# Minibinder design against a carboxymuconolactone decarboxylase-like protein

Target, a carboxymuconolactone decarboxylase-like domain-containing protein from Pseudomonadota: MTENDKPKDELLAKGLAMMDEVYGPGVSDMTAMVADYPYPGETVRHLFGEIWNRPHLSIRDRRLLVLGATAMLGRPDLVEVQVRGAILNNELDDNQLEEVALQLAFYAGWGNTTAVWKGIQEAKKKVAEERAAQAKT

Starting binder, 66 residues: SLREQFRKILDNPGSVDANVSYFESQFGDFLEDDDDDDDDEDEDRKEFREAYEEFMREYEEKKRRQ

The predicted pose of the binder on its target:
Amino acid sequence: MTENDKPKDELLAKGLAMMDEVYGPGVSDMTAMVADYPYPGETVRHLFGEIWNRPHLSIRDRRLLVLGATAMLGRPDLVEVQVRGAILNNELDDNQLEEVALQLAFYAGWGNTTAVWKGIQEAKKKVAEERAAQAKT
Amino acid sequence: SLREQFRKILDNPGSVDANVSYFESQFGDFLEDDDDDDDDEDEDRKEFREAYEEFMREYEEKKRRQ
Repeated sequence: MTENDKPKDELLAKGLAMMDEVYGPGVSDMTAMVADYPYPGETVRHLFGEIWNRPHLSIRDRRLLVLGATAMLGRPDLVEVQVRGAILNNELDDNQLEEVALQLAFYAGWGNTTAVWKGIQEAKKKVAEERAAQAKT
Repeated sequence: SLREQFRKILDNPGSVDANVSYFESQFGDFLEDDDDDDDDEDEDRKEFREAYEEFMREYEEKKRRQ
């Protein structure tokens, strides 16, 4: 490690910044620690550094696409992380989050959408807890 | 060091849960020990896995006390 800059990897820097914009401040910190491995490195550099950074769809529009795709997986953990970002960015209010679940129930199936609903409720709970903790500082 | 970086993450209550959730959802299995590979895994990956496992134990313990 020299006083020279680490590799001048502009896609990595853009990708980490975009991850924090999508999921919330600091969320990229652990991923940054493994960005030298091919799979996480490509995820940060190209998915986030390039695709999410393209100008023709907003972060909100891209999140709705990802919510639709991840609903098919039946994983509340994936939904939770997306919805946390949506709440912090003021992308979707409570009524709109209900509409996400209602719309997806008819496309992803009610079983998968139960996981979507759970992810939404957990994200709302955790953001409220985070905000309460920050208000005490 | 890896321990210092993990400590900073653990001590950031505004993002630690989301950081862990995202990382586990996308990369958790990437770092698991492969039971047929003792001689092929590089030392940097082993070091990261050990520090990560220590971090996860502390993280889980903190969550239980909440």

The site is mostly helical and largely nonpolar. Target Met30, Met33 and Val34 form a patch covered by binder Phe6, Ile9, Phe23, Phe48, Tyr52 and Phe55, drawn from all three binder helices. On one side, binder loop residues Phe27 and Phe30 lie around target Pro40. On the other, binder helix 2 reaches target Tyr23, Val27 and Val81. All structures and binding effects described here are computed; none is measured.

1. With phenylalanine in place of Gln5 and asparagine in place of Ser15 in the starting binder, binding to the target probably deteriorates. Phe5, on helix 1, spreads from target Met33 onto Asp29 and Met30, and loop residue Asn15 adds target Pro25. Binder Phe6 loses target Met33, however, so the new ring may compete with its neighbour. The starting design remains the current lead.

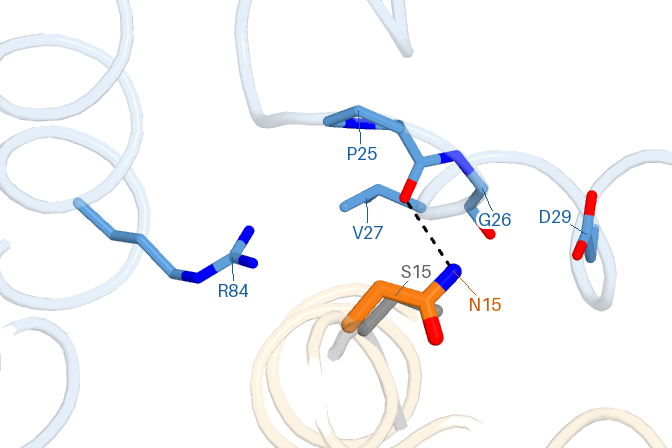
Asparagine in place of Ser15 near target Pro25 and Gly26, with the old side chain gray, the new one orange and target residues blue. Each close-up shows one of several predicted models, with close polar atoms joined by dashes; the description keeps to bonds found in a majority of the models.

2. The predicted binding outcome for glycine in place of Ala18, threonine in place of Asn19, arginine in place of Ser21 and leucine in place of Tyr22 is a gain over the current lead. Arg21 forms a salt bridge with target Glu80, although it sits near the like-charged target Lys126. Thr19 keeps the hydrogen bond to the target Gly26 backbone. Leu22 holds target Tyr23, Val27 and Val81 while giving up target Met19 and Phe48. The contributions cannot be separated, and all four helix 2 changes carry forward.

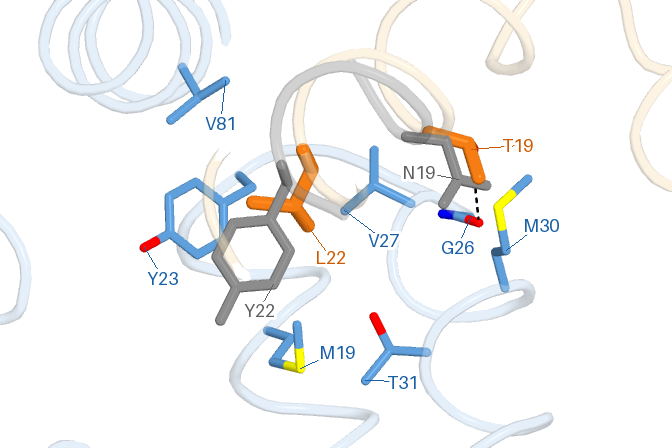
Leucine in place of Tyr22 and threonine in place of Asn19, near target Tyr23, Gly26, Val27 and Val81.

3. Tyrosine in place of Thr19, methionine in place of Leu22 and leucine in place of Phe30 seem strongly unfavorable to predicted binding. No reliable complex emerges. Thr19 lies against the target backbone at Gly26, where a ring may not fit, and the loop also loses the ring that meets target Val34 and Tyr37.

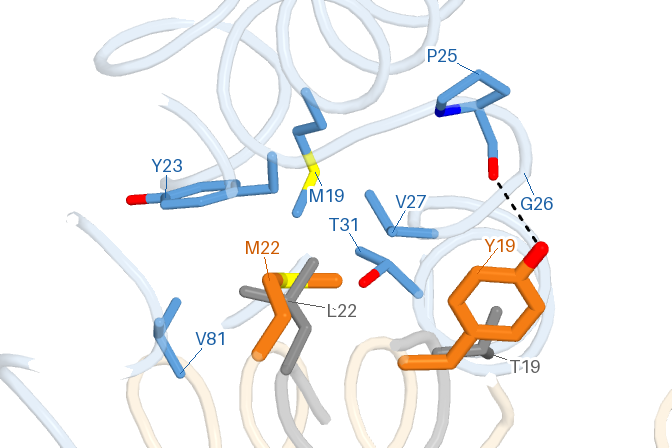
Methionine in place of Leu22 and tyrosine in place of Thr19, near target Tyr23, Gly26 and Val27.

4. Model output for valine in place of Ile9 and leucine in place of Phe27: greatly impaired binding. Val9 no longer reaches target Asp29, Leu27 loses target Thr31 and Thr43, and binder Phe23 slips off target Val34. Both replacements are nonpolar but smaller, which suggests that reach matters as well as hydrophobicity.

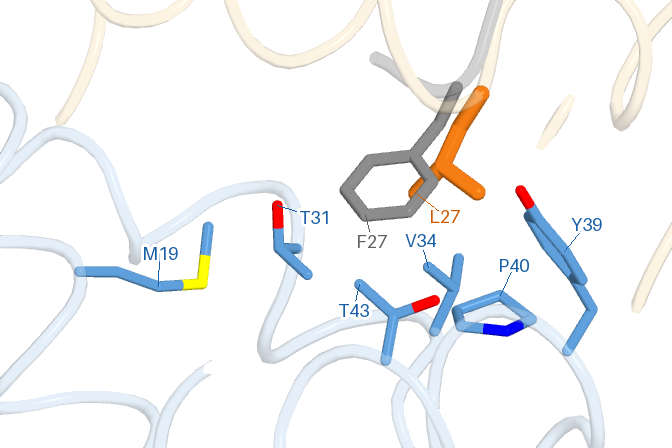
Leucine in place of Phe27, near target Thr31, Tyr39, Pro40 and Thr43.

5. Tryptophan in place of Asp42 and valine in place of Phe48, versus the current lead: predicted advantage to the lead. Loop position 42 loses its hydrogen bond and packing with target Tyr37. On helix 3, the short Val48 only grazes target Met33 and Val34, which the ring covers in the lead.

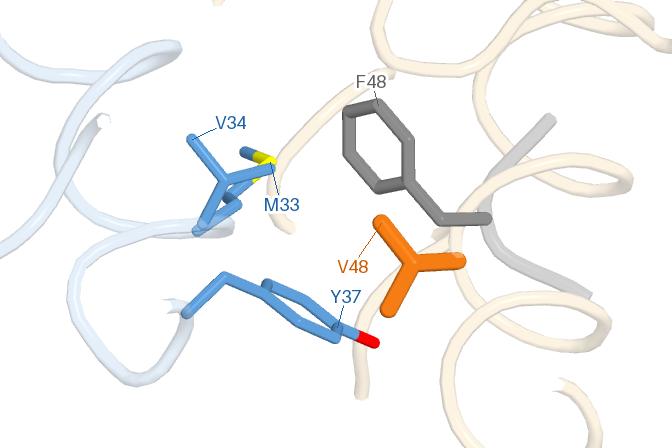
Valine in place of binder Phe48, near target Met33, Val34 and Tyr37.

6. For the variant with tyrosine in place of Phe6, phenylalanine in place of Leu22 and leucine in place of Asp44, predicted binding deteriorates sharply. The binder's placement becomes uncertain, so contacts cannot identify the cause. One possibility is that the Tyr6 hydroxyl is poorly suited to the nonpolar target Met30 and Met33.

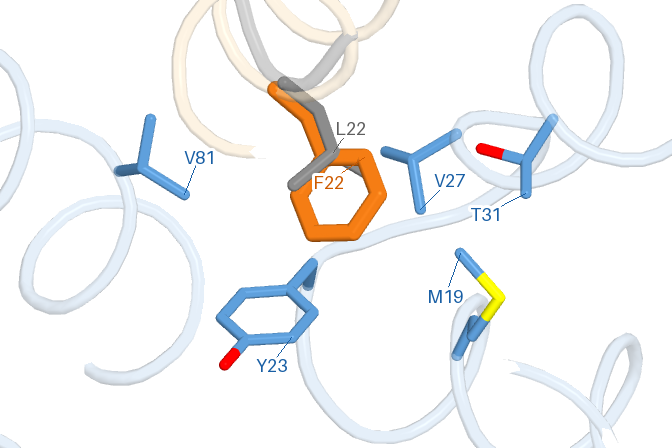
Phenylalanine in place of Leu22, near target Tyr23, Val27 and Val81.

7. The computed binding outcome for histidine in place of Gln5, tryptophan in place of Thr19 and glycine in place of Phe30 is a large loss. The variant finds no settled position. Tryptophan may crowd the target backbone around Gly26, while glycine leaves no side chain to cover target Val34 and Tyr37.

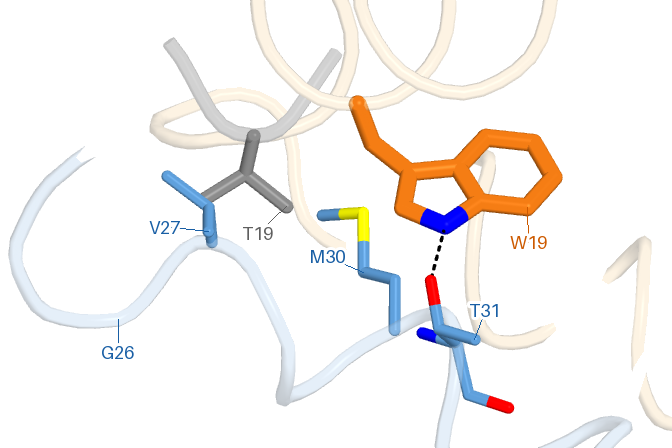
Tryptophan in place of Thr19, near target Gly26, Val27 and Met30.

8. It seems that tyrosine in place of Phe30, asparagine in place of Asp42 and valine in place of Phe55 are highly unfavorable to modelled binding. In the lead, Phe30 and Asp42 both touch target Tyr37, and Phe55 rests on target Met30. Disturbing both patches may be why no dependable complex forms.

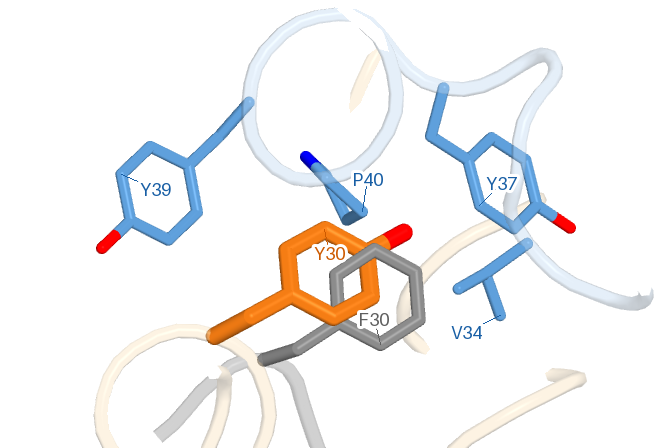
Tyrosine in place of Phe30, near target Val34, Tyr37 and Pro40.

9. Model output for asparagine in place of Ser25 and phenylalanine in place of Tyr52: impaired binding. On helix 2, position 25 trades its backbone hydrogen bond to target Arg75 for a bond to the target Asp77 backbone. Binder Leu22 loses target Val81, and binder Asp42 loses its bond to target Tyr37, perhaps through a small shift in seating. Phe52 still meets target Met30.

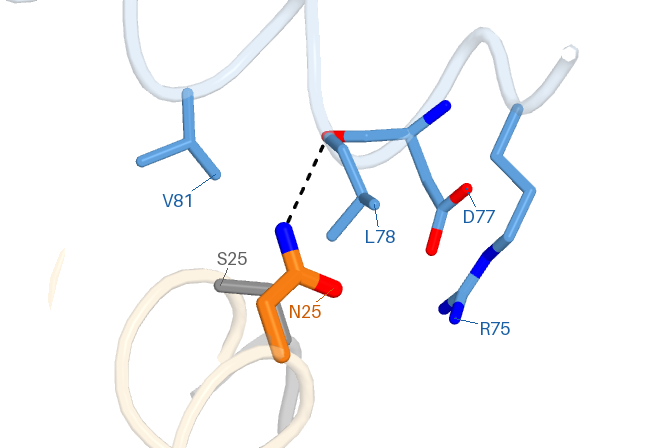
Asparagine in place of Ser25, near target Arg75, Asp77 and Leu78.

10. Serine in place of Leu2 and isoleucine in place of Phe23, versus the current lead: a large predicted advantage to the lead. The variant cannot be placed reliably. Leu2 only brushes target Met33, whereas Phe23 spans target Met30, Thr31 and Val34, making the lost ring the likelier cause.

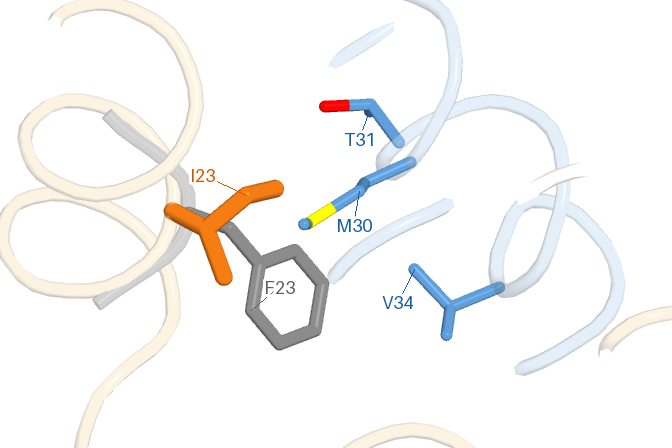
Isoleucine in place of Phe23, near target Met30, Thr31 and Val34.

11. With glutamate in place of both Asp44 and Phe48, binding is expected to deteriorate severely. No clear binding arrangement remains. Asp44 has little contact to lose, but Glu48 would bring a charge against target Met33 and Val34, where shedding water is probably costly.

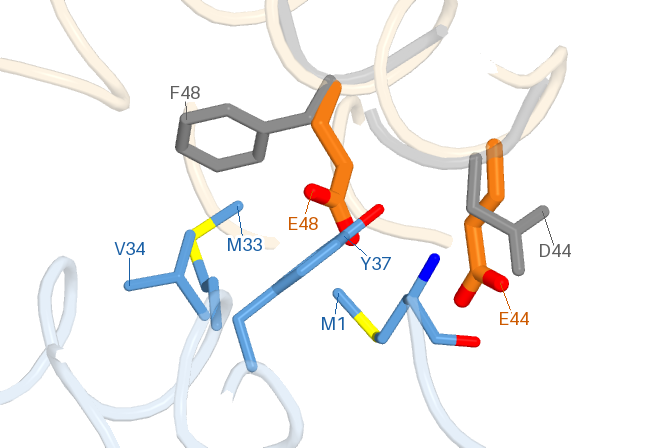
Glutamate in place of binder Phe48 and Asp44, overlaid on the earlier design's pose near target Met33, Val34 and Tyr37.

12. The predicted binding outcome for valine in place of Gln5, threonine in place of Gly14, tyrosine in place of Phe30 and valine in place of Phe55 is a heavy loss. The complex is too uncertain to read. Tyr30 and Val55 recur from variant 8, casting suspicion on altered packing at target Tyr37 or Met30 without isolating either.

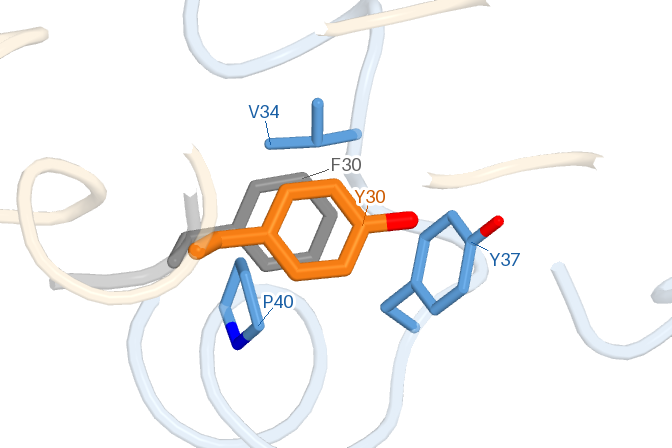
Tyrosine in place of Phe30, overlaid on the earlier design's pose near target Val34, Tyr37 and Pro40.

13. Isoleucine in place of Arg21, valine in place of Leu22 and histidine in place of Phe23 appear very unfavorable to computed binding. No trustworthy fit is found. Isoleucine cannot form the salt bridge with target Glu80, and histidine may be too polar for target Met30 and Val34.

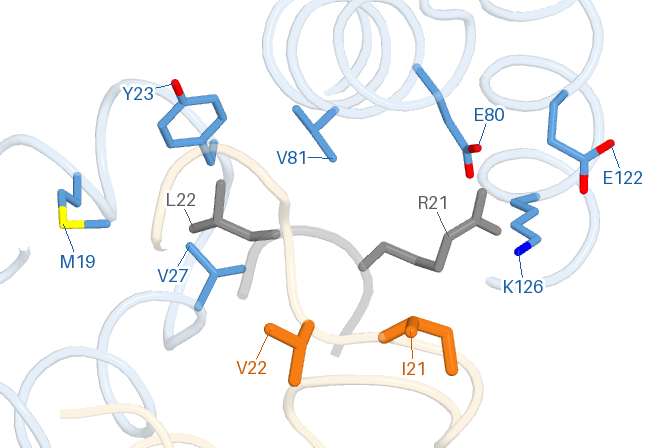
Isoleucine in place of Arg21 and valine in place of Leu22, overlaid on the earlier design's pose near target Tyr23, Glu80 and Val81.

14. Model output for valine in place of Leu22 and isoleucine in place of Asp42: essentially unaltered binding. Val22 keeps target Tyr23, Val27 and Val81, which points to the other changes as the problem in variant 13. Ile42 loses target Tyr37, but binder Asp44 now packs against that residue and bonds to it through its own backbone, possibly compensating. Neither change is kept.

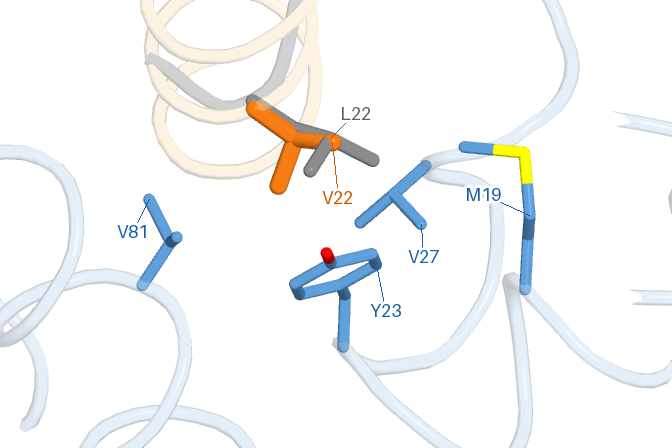
Valine in place of Leu22, near target Tyr23, Val27 and Val81.

15. Aspartate in place of Ser15, lysine in place of Thr19, tyrosine in place of Phe30 and aspartate in place of Phe48, versus the current lead: a wide predicted advantage to the lead. Asp15 and Lys19 form salt bridges with target Arg84 and Asp29, respectively, and Asp48 bonds to target Tyr37. These apparently cannot offset the losses: position 48 leaves target Met33 and Val34, position 19 loses its bond to target Gly26, and binder Ile9 moves off target Met30.

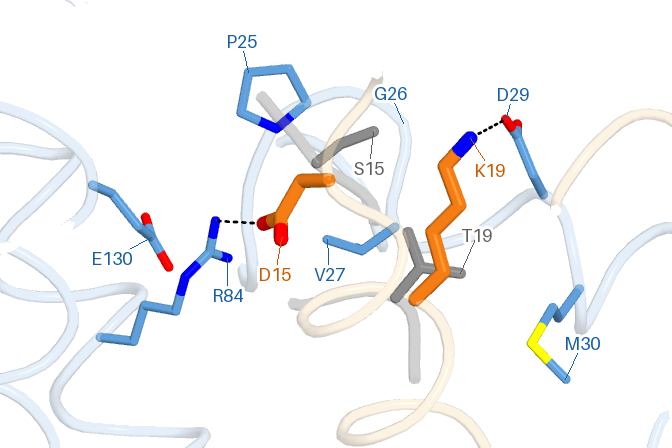
Lysine in place of Thr19 and aspartate in place of Ser15, near target Asp29, Arg84 and Glu130.

16. For the variant with isoleucine in place of Asp42 and tyrosine in place of Phe55, modelled binding deteriorates greatly. The binder has no well-defined seat. Since Ile42 is tolerated in variant 14, the likelier cause is the added hydroxyl on a ring that contacts target Met30.

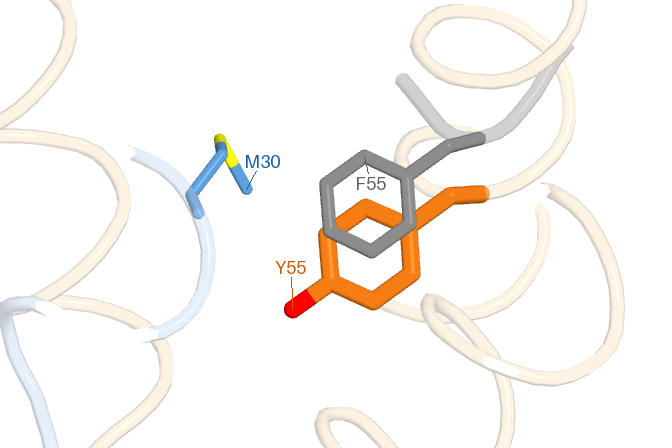
Tyrosine in place of Phe55, near target Met30.

17. The expected binding outcome for arginine in place of Gln5 and isoleucine in place of Val20 is a gain. Arg5 stays against target Met33, plausibly using its long aliphatic stem, and Ile20 only skims target Met30, as valine does. Binder Leu2 now settles on target Met33, but the contacts otherwise explain little. Both changes enter the current lead.

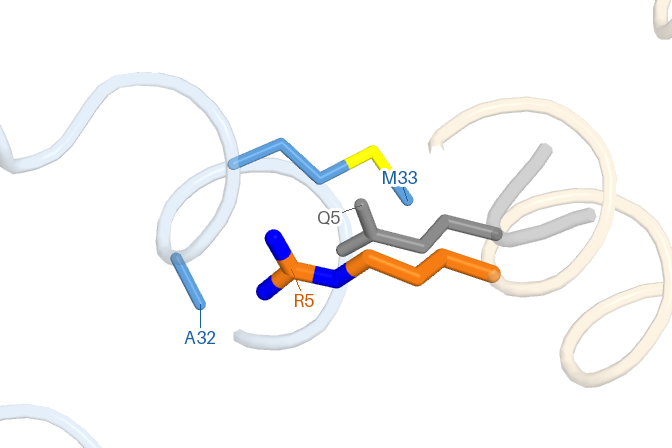
Arginine in place of Gln5, near target Ala32 and Met33.

18. It seems that alanine in place of Ser25, proline in place of Gly28 and arginine in place of Glu50 are favorable to predicted binding. Ala25 keeps the backbone bond to target Arg75 and packs against target Asp77. Hydrogen bonds appear from the binder Gly14 backbone to target Arg84 and from binder Gln26 to target Tyr23. Pro28 and Arg50 make no lasting target contact, so any contribution is probably indirect, such as proline stiffening the loop. All three carry forward.

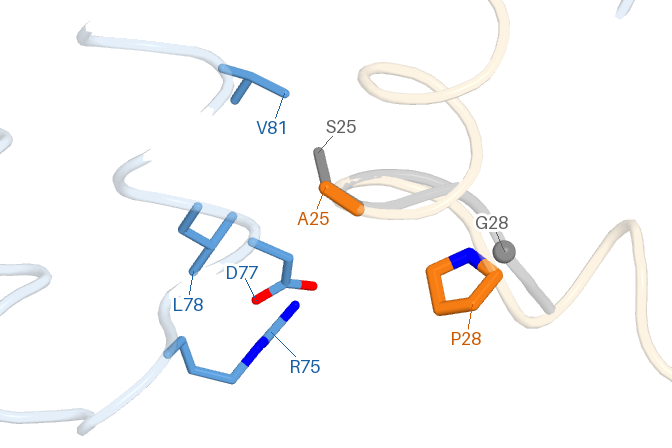
Alanine in place of Ser25 and proline in place of Gly28, with target Arg75, Asp77 and Leu78.

19. Model output for arginine in place of Glu4 and glutamate in place of Asp17: roughly unaltered binding. Position 4 stays out of the interface. Glu17 retains the salt bridge with target Lys126, adds packing there and avoids the like charge of target Glu130, while binder Ala25 loses its bond to target Arg75. These effects may cancel, and the current lead stands.

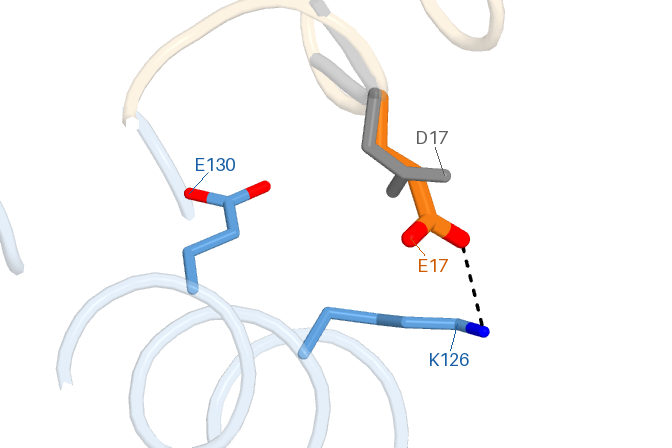
Glutamate in place of Asp17, near target Lys126 and Glu130.

The best design is variant 18, which combines the changes from variants 2, 17 and 18. It is predicted to bind far better than the start, and its interface is modelled with confidence.

Final sequence: SLRERFRKILDNPGSVDGTIRLFEAQFPDFLEDDDDDDDDEDEDRKEFRRAYEEFMREYEEKKRRQ

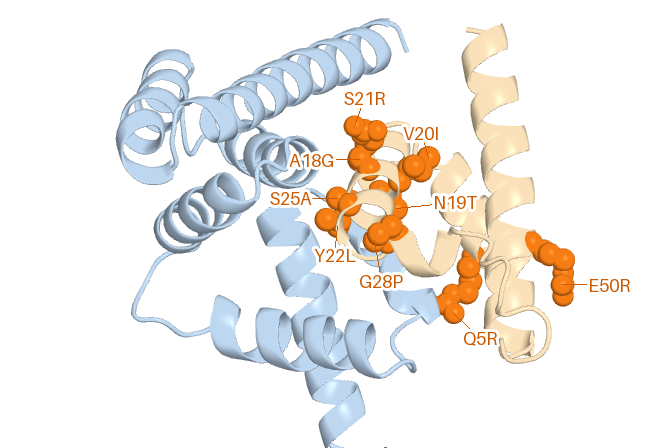
The whole final complex, with the target pale blue, the binder pale orange and side chains that differ from the start as orange spheres.

The predictions favor broad nonpolar cover of target Met30, Met33 and Val34, supplied by binder Ile9 and the rings of Phe6, Phe23, Phe48, Tyr52 and Phe55. Binder Phe27 and Phe30 extend that cover toward target Tyr37, Tyr39 and Pro40. Every variant that alters one of these rings fares worse, though always in company with other changes.

Along binder helix 2, they favor a compact hydrogen-bonding threonine at 19 for the target Gly26 backbone, an aliphatic residue such as leucine or valine at 22, arginine at 21 opposite target Glu80, and a small residue at 25. Either acidic side chain appears to serve at binder position 17, opposite target Lys126. Binder Arg5, Ile20, Pro28 and Arg50 accompany predicted gains, but their separate roles are unresolved.

The predictions argue against shrinking the retained rings, adding hydroxyls to them or replacing them with charges, and against long or bulky side chains at binder position 19. They also disfavor gaining salt bridges at the edge of the site at the expense of its central nonpolar packing.